Engineer: The target is a YjbQ family protein from Eubacteriales. The site spans strands and a loop near its N-terminus, nearby helices and a loop near its C-terminus.

The target sequence: MFEVIKLQTQHNRAIDVTPKIKEIIAGAGVTDGILTVSIPHTDAGLVIHSFWDPKGWDDSMEEIRRAFPSKVDYEQRTNNAHEAAAHSKAAFVGNVMSLIIKDGELLFGNSQGILFCEFNGPKNDREVHVNIM

The starting nanobody: QVKLEESGGGLVQAGGSLRLSCAASGSTDSLIIVGWFRQAPGKEREFVADINLYTDSTYYADSVKGRFTIYRDNYKNTVYLQMNSLKPEDTAVYYCNALDYRDYRLYWGQGTQVTVSS

Here is the predicted structure of the unmutated complex.
Amino acid sequence: MFEVIKLQTQHNRAIDVTPKIKEIIAGAGVTDGILTVSIPHTDAGLVIHSFWDPKGWDDSMEEIRRAFPSKVDYEQRTNNAHEAAAHSKAAFVGNVMSLIIKDGELLFGNSQGILFCEFNGPKNDREVHVNIM
Amino acid sequence: QVKLEESGGGLVQAGGSLRLSCAASGSTDSLIIVGWFRQAPGKEREFVADINLYTDSTYYADSVKGRFTIYRDNYKNTVYLQMNSLKPEDTAVYYCNALDYRDYRLYWGQGTQVTVSS
């Protein structure tokens, strides 16, 4: 089964995509399986993050921004410094994950969720690809 | 659906202050990020600032950091941009937007003009 989540994103912000992925699992009627999530973007990333305190998402985005600052002189000359930093952030964060479905649900710990991290933006046409096998 | 209305723009002398408001109406209970952007004539729209309505986490463009402050009201229906130490280069149409976490849509207002005279 293949589904696409379409979303619009804010500049340098993370979005919780866990609820929509759970809806897709429920709609698929799958009891046990493997879920793959991927994004077809070079300036955004996917992470599993703690959902106990959503301020932690903002903290993580800020720490990533500090590690890949927009003001450094990049060798990449076809993009501005912000776009070049976004590519580096995305490359380190990653763009794909595999998850287990058990008894019709994501096999998650109590505080785990899935974030789409926008390292550029705002963007109108972001996609999250979901495959269930 | 969500509707956004900006207000508080106007003409101000350099060094002066303005406070912009972004008022949200409609189905606003799932709004999470509200941002301010600006566009000067002949230029591309640029990011100014945003706020997460539930964490109060803020982010500012370098060009406005230390001069502008974004904050929200207690009911999360209105977001303000306090603009201090205004410069002629701050002259632009200011737009607010809001990200809805339920439908993953970014809603935009119509804009409010800010003009900073020398």

Analyst: Every structure and binding outcome here is a computed prediction, not a measurement. Numbering runs sequentially along each chain, and swaps always refer to the binder.

Engineer: Which way does Asn97Gly+Tyr104Thr move binding?

Analyst: Predicted binding drops sharply. In CDR3, Asn97 hydrogen-bonds to target Gln10, while Tyr104 lies against target Ile5, Leu7, Ile15 and Lys20. Smaller side chains probably sacrifice both interactions, but the candidate has no reliable pose. The starting design remains the incumbent.

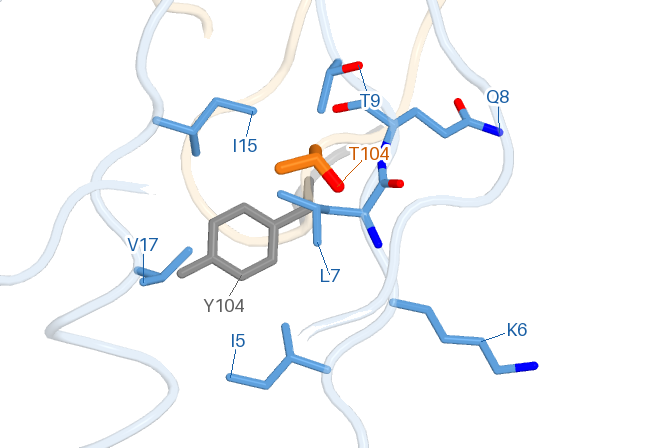
Tyr104Thr is overlaid on the earlier pose near target Leu7 and Ile15, with the old side chain gray, the new orange and target residues blue. In every panel, a dashed line is a polar contact in that particular model; the description keeps to bonds found in a majority of the models.

Engineer: Should I prioritize Gly35Glu+Tyr104His+Leu106Val?

Analyst: No, predicted binding falls steeply, leaving no dependable pose. Gly35 in CDR1 only grazes target Gln10, and Leu106 in CDR3 rests on target Gln8. Glutamate may crowd the interface while the other swaps reduce hydrophobic cover.

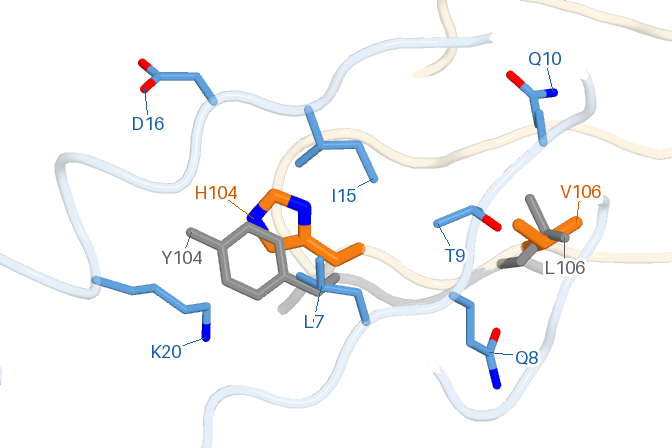
Tyr104His+Leu106Val is shown near target Leu7, Gln8 and Ile15.

Engineer: Is Tyr59Asp+Asn97Thr harmful or helpful?

Analyst: Harmful, as modelled. Tyr59 in CDR2 lies against target His11 and Arg65. Aspartate lacks its ring, and threonine may not reach target Gln10, though the new pose is uncertain.

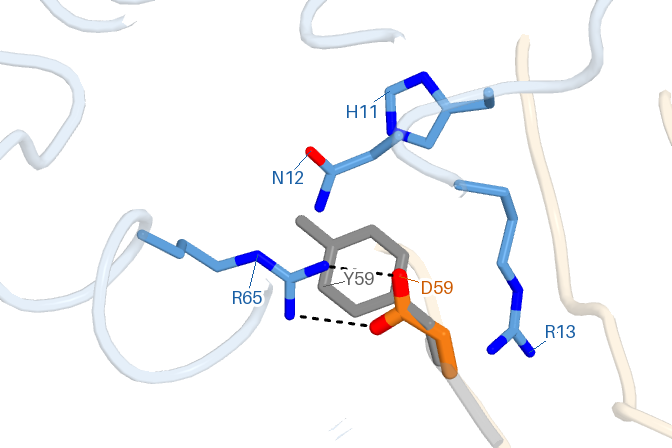
Tyr59Asp is shown near target His11 and Arg65.

Engineer: What direction does Asp50Glu take?

Analyst: Far downward in predicted binding. Asp50 in CDR2 forms a salt bridge with target Arg13. Glutamate keeps the charge yet gives no trustworthy pose, suggesting that length matters too.

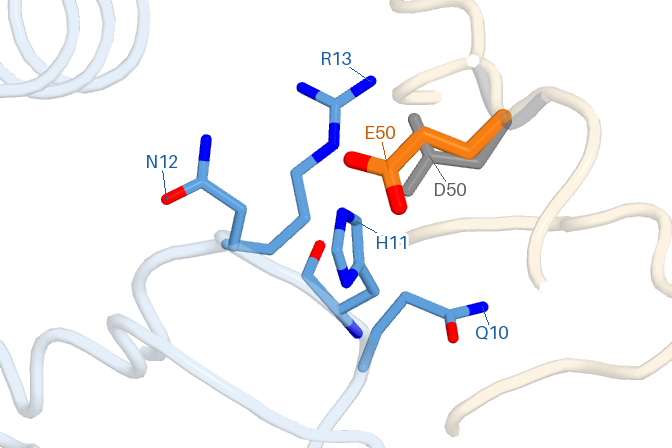
Asp50Glu is overlaid on the earlier pose near target Arg13.

Engineer: Is Thr55Gly+Ser57Asn worth making?

Analyst: No, expected binding is much weaker. In CDR2, Thr55 touches target Pro54 and Lys55 and hydrogen-bonds to target Asp58, while Ser57 bonds to target Arg13. The candidate's placement is unclear, and either swap could contribute.

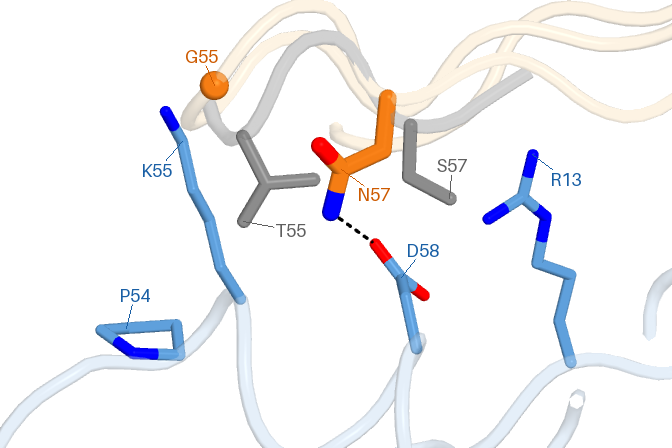
Thr55Gly+Ser57Asn is shown near target Arg13, Pro54 and Asp58.

Engineer: Does Ser57Arg+Tyr59Asn+Leu106Ile help or harm?

Analyst: It is predicted to do great harm, with no settled pose. Arginine brings positive charge where serine bonds to target Arg13, asparagine removes the ring beside target His11, and isoleucine changes the branching beside target Gln8. Any of these might hurt.

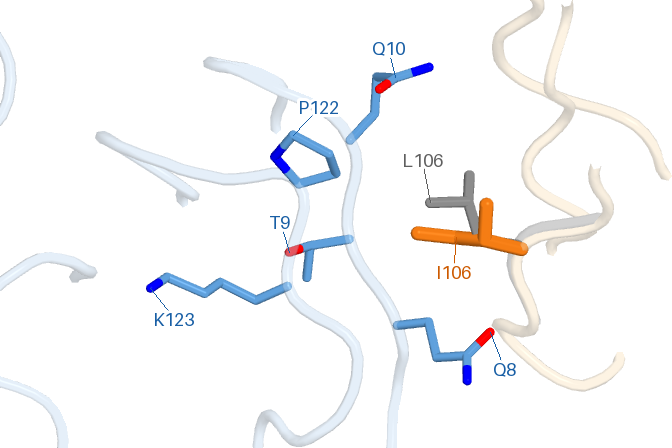
Leu106Ile is overlaid on the earlier pose near target Gln8 and Pro122.

Engineer: Does Ile51Trp+Ser57Gln shift binding either way?

Analyst: Predicted binding is about level, so the incumbent stays. Binder position 51, in CDR2, only brushes target Arg13 with either residue. Gln57 keeps the backbone hydrogen bond to that arginine but loses serine's other bond to it. New packing of binder Tyr54 on target Pro54 and binder Thr55 on target Asp58 may compensate.

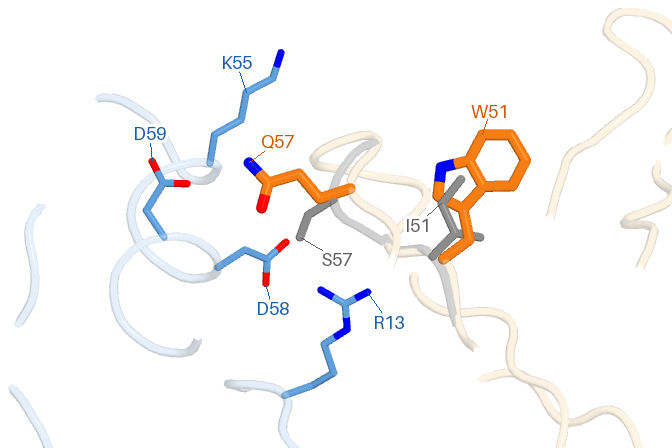
Ile51Trp+Ser57Gln is shown near target Arg13 and Asp58.

Engineer: Should Thr55Gly alone be a priority?

Analyst: No, computed binding falls, and the pose is unresolved. Glycine has neither threonine's hydroxyl nor its methyl, so it probably loses the hold on the target helix carrying Pro54, Lys55 and Asp58.

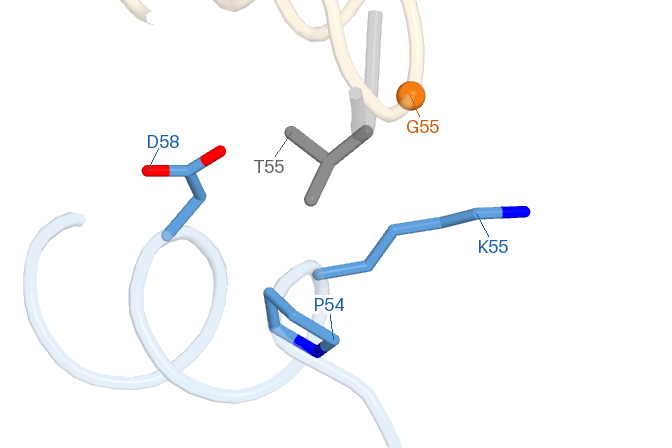
Thr55Gly is shown near target Pro54, Lys55 and Asp58.

Engineer: Is Leu106Asp good or bad for the complex?

Analyst: Very bad, by prediction. Leu106 sits against target Gln8 and makes a backbone hydrogen bond to it. Burying a charge there may be costly, though no credible pose shows this.

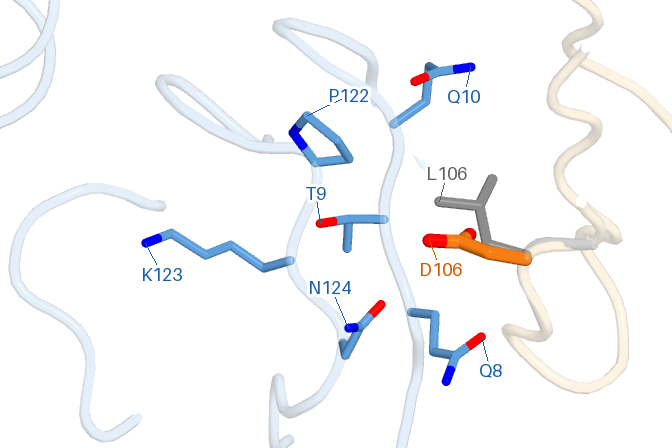
Leu106Asp is overlaid on the earlier pose near target Gln8 and Pro122.

Engineer: Where does Ile33Ser+Asn52Val send binding?

Analyst: Steeply down in the prediction, without a clear pose. Ile33 in CDR1 leans on target Gln10 and Arg13, while Asn52 in CDR2 skims target Arg13 and Asp58. Lost bulk, lost polarity or both could be responsible.

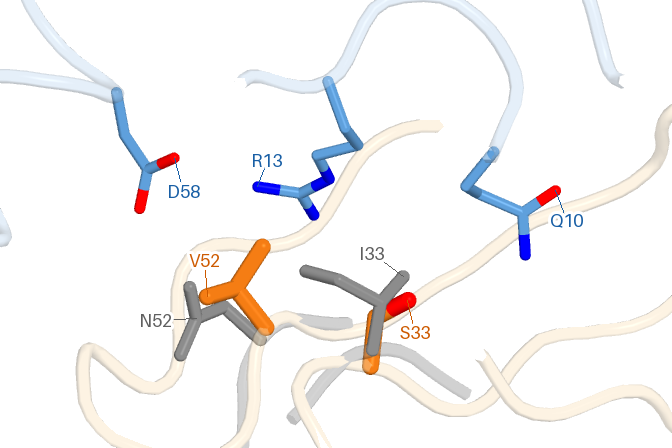
Ile33Ser+Asn52Val is overlaid on the earlier pose near target Gln10, Arg13 and Asp58.

Engineer: Would you prioritize Ser57Gln by itself?

Analyst: No, modelled binding falls heavily, and no firm pose emerges. Glutamine may disturb serine's bonds to target Arg13, yet it is tolerated alongside Ile51Trp. The contacts don't settle why.

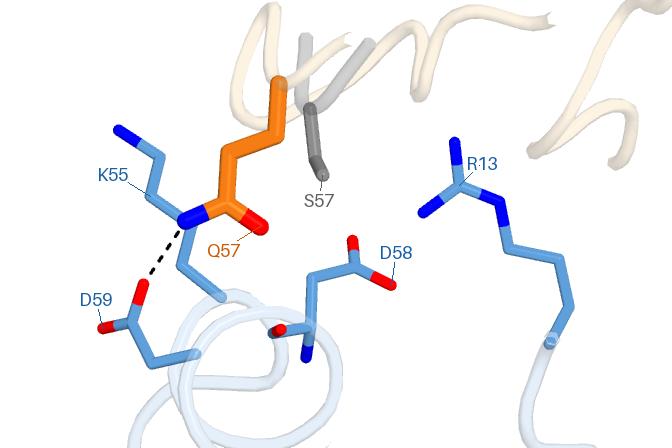
Ser57Gln is shown near target Arg13 and Asp58.

Engineer: Is Ile32Tyr harmful or helpful?

Analyst: Very helpful, as predicted, and it becomes the incumbent. Ile32 in CDR1 has no lasting target contact, whereas tyrosine hydrogen-bonds to the backbone of target Ala14, plausibly thanks to its reach and hydroxyl. Binder Tyr59 also gains a hydrogen bond to target Arg65, though binder Leu106 loses its packing against target Gln8.

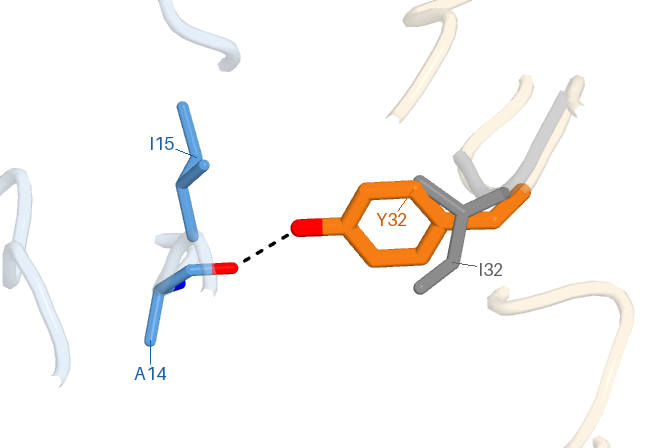
Ile32Tyr is shown near target Ala14 and Ile15.

Engineer: Which way does binding go with Tyr104Leu?

Analyst: Downward, in the model. Leucine keeps the backbone pairing with target Gln8 and still touches target Leu7 and Lys20. It loses target Ile5, Ile15 and Val17 and the hydrogen bond to target Asp16's backbone, which likely explains the decline.

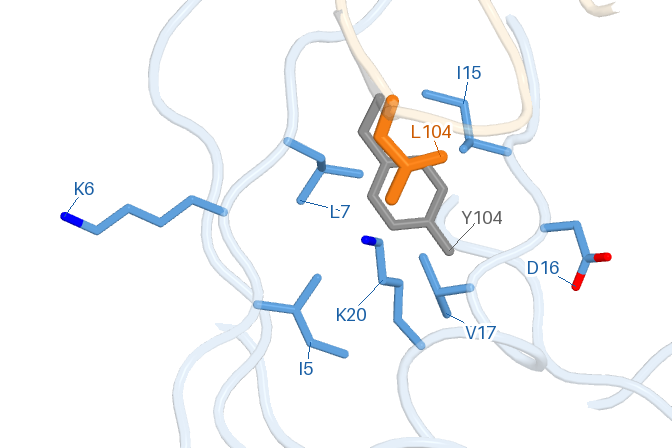
Tyr104Leu is shown near target Leu7, Asp16 and Lys20.

Engineer: Should I prioritize Tyr101Gln+Tyr104Leu+Arg105Lys?

Analyst: Yes, predicted binding rises, and all three swaps join the incumbent. In CDR3, Tyr101 has no stable contact, but Gln101 meets target Asp16 and bonds to its backbone, perhaps replacing the bond that Leu104 gives up. Lys105, like the arginine, hardly reaches target Gln8. Binder Tyr32 and Leu106 gain packing on target Ala14 and Gln8, respectively. Glutamine's own contribution isn't isolated.

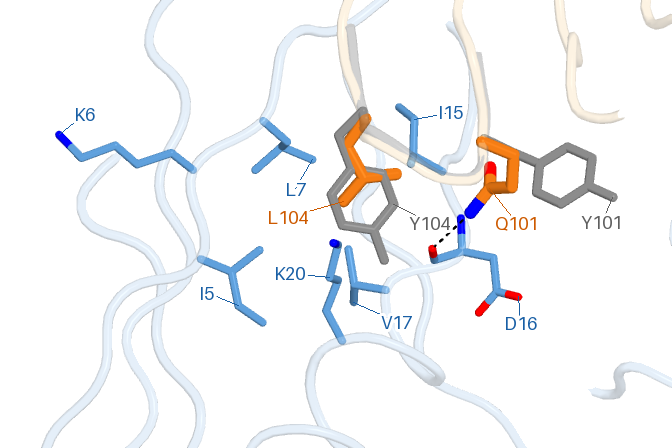
Tyr101Gln+Tyr104Leu is shown near target Leu7, Asp16 and Lys20.

Engineer: Does Ile51Ala+Gln101Asn+Leu104Val help or harm?

Analyst: The predicted harm is large. Asn101 loses target Asp16, probably because it is shorter. Val104 trades target Lys20 for Ile15, and Ala51 stays marginal. Binder Tyr32 also loses packing on target Ala14, and binder Lys65 nears the like-charged target Arg65, so the cause may be shared.

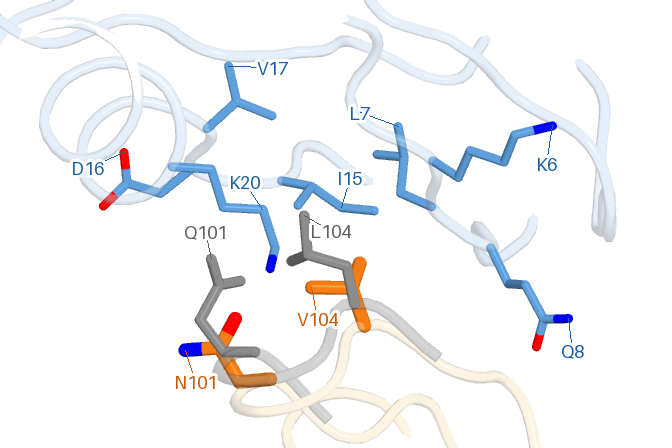
Gln101Asn+Leu104Val is shown near target Ile15, Asp16 and Lys20.

Engineer: What direction does Ser57Asn+Asp103Glu take?

Analyst: Upward: predicted binding improves, making this the incumbent. Asn57 keeps the bonds to target Arg13 and still touches target Asp58, but loses serine's hydrogen bond to it. Binder position 103, in CDR3, makes no consistent contact either way. These contacts don't explain the gain.

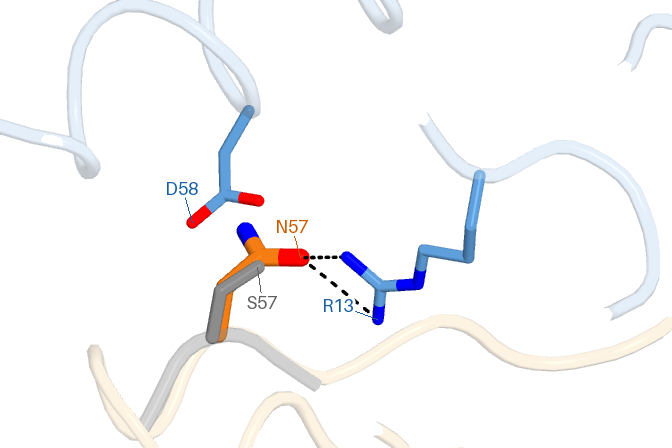
Ser57Asn is shown near target Arg13 and Asp58.

Engineer: Is Val34Ile+Arg102Glu one to prioritize?

Analyst: Not particularly; expected binding is about unchanged, and the incumbent stays. Binder position 34, in CDR1, loses a faint touch on target Gln10. Position 102, in CDR3, scarcely meets target Lys20, which may be why reversing its charge achieves little.

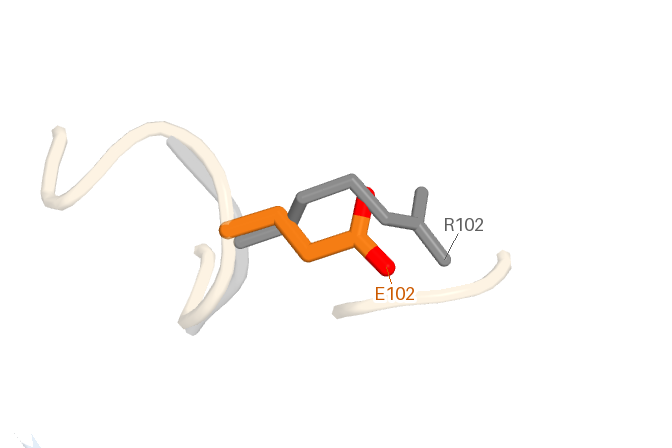
Arg102Glu is shown with no target residue close enough to draw.

Engineer: Is Leu99Phe helpful or harmful?

Analyst: Harmful, by prediction. Leu99 in CDR3 rests on target Ile15, and phenylalanine also reaches target Gln10. Despite further gains for binder Asn57 and Leu106, Tyr32 loses packing on target Ala14, Thr55 loses target Pro54, and Asn57 loses its backbone bond to target Arg13. The larger ring may nudge the nanobody out of position.

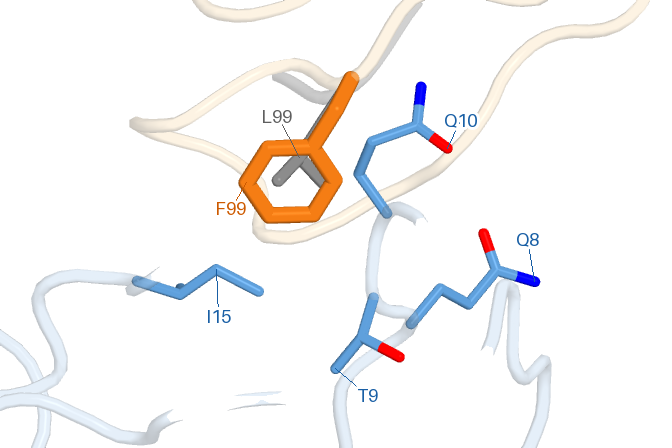
Leu99Phe is shown near target Gln10 and Ile15.

Engineer: Which design comes out best overall?

Analyst: The one carrying Ile32Tyr+Ser57Asn+Tyr101Gln+Asp103Glu+Tyr104Leu+Arg105Lys, with a confidently modelled interface and far better predicted binding than the start.

Its sequence: QVKLEESGGGLVQAGGSLRLSCAASGSTDSLYIVGWFRQAPGKEREFVADINLYTDNTYYADSVKGRFTIYRDNYKNTVYLQMNSLKPEDTAVYYCNALDQRELKLYWGQGTQVTVSS

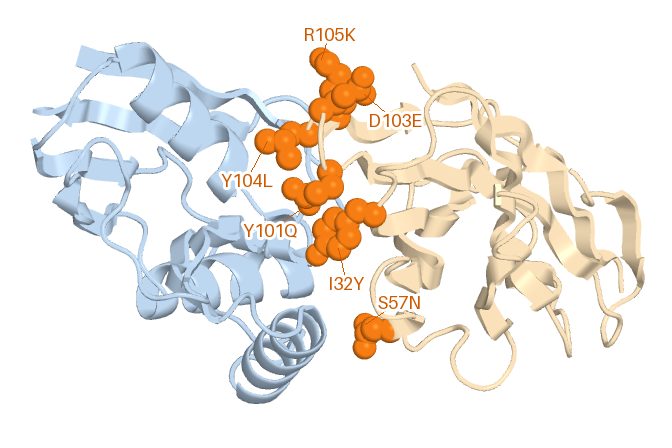
The final complex shows the target in pale blue, the binder in pale orange and the changed side chains as orange spheres.

Engineer: What does this target want from a binder?

Analyst: The predictions favor hydrogen bonds to the backbone of its strands: Tyr32 reaching target Ala14, the clearest single gain, Gln101 reaching target Asp16, and the CDR3 backbone pairing with target Gln8. They favor a short acid at binder position 50 for target Arg13, threonine at 55 against the helix, and leucines at 99 and 106. Binder Ile33, Tyr59, Asn97 and framework Phe37, Phe47 and Trp108 also line the interface, though no swap isolates their value.

They disfavor a longer acid at binder position 50, glycine at 55, phenylalanine at 99 and aspartate at 106. Other choices depend on context: Leu104 comes out ahead only alongside Gln101 and Lys105, and Asn57 only in the later design with Glu103, so those are best kept together.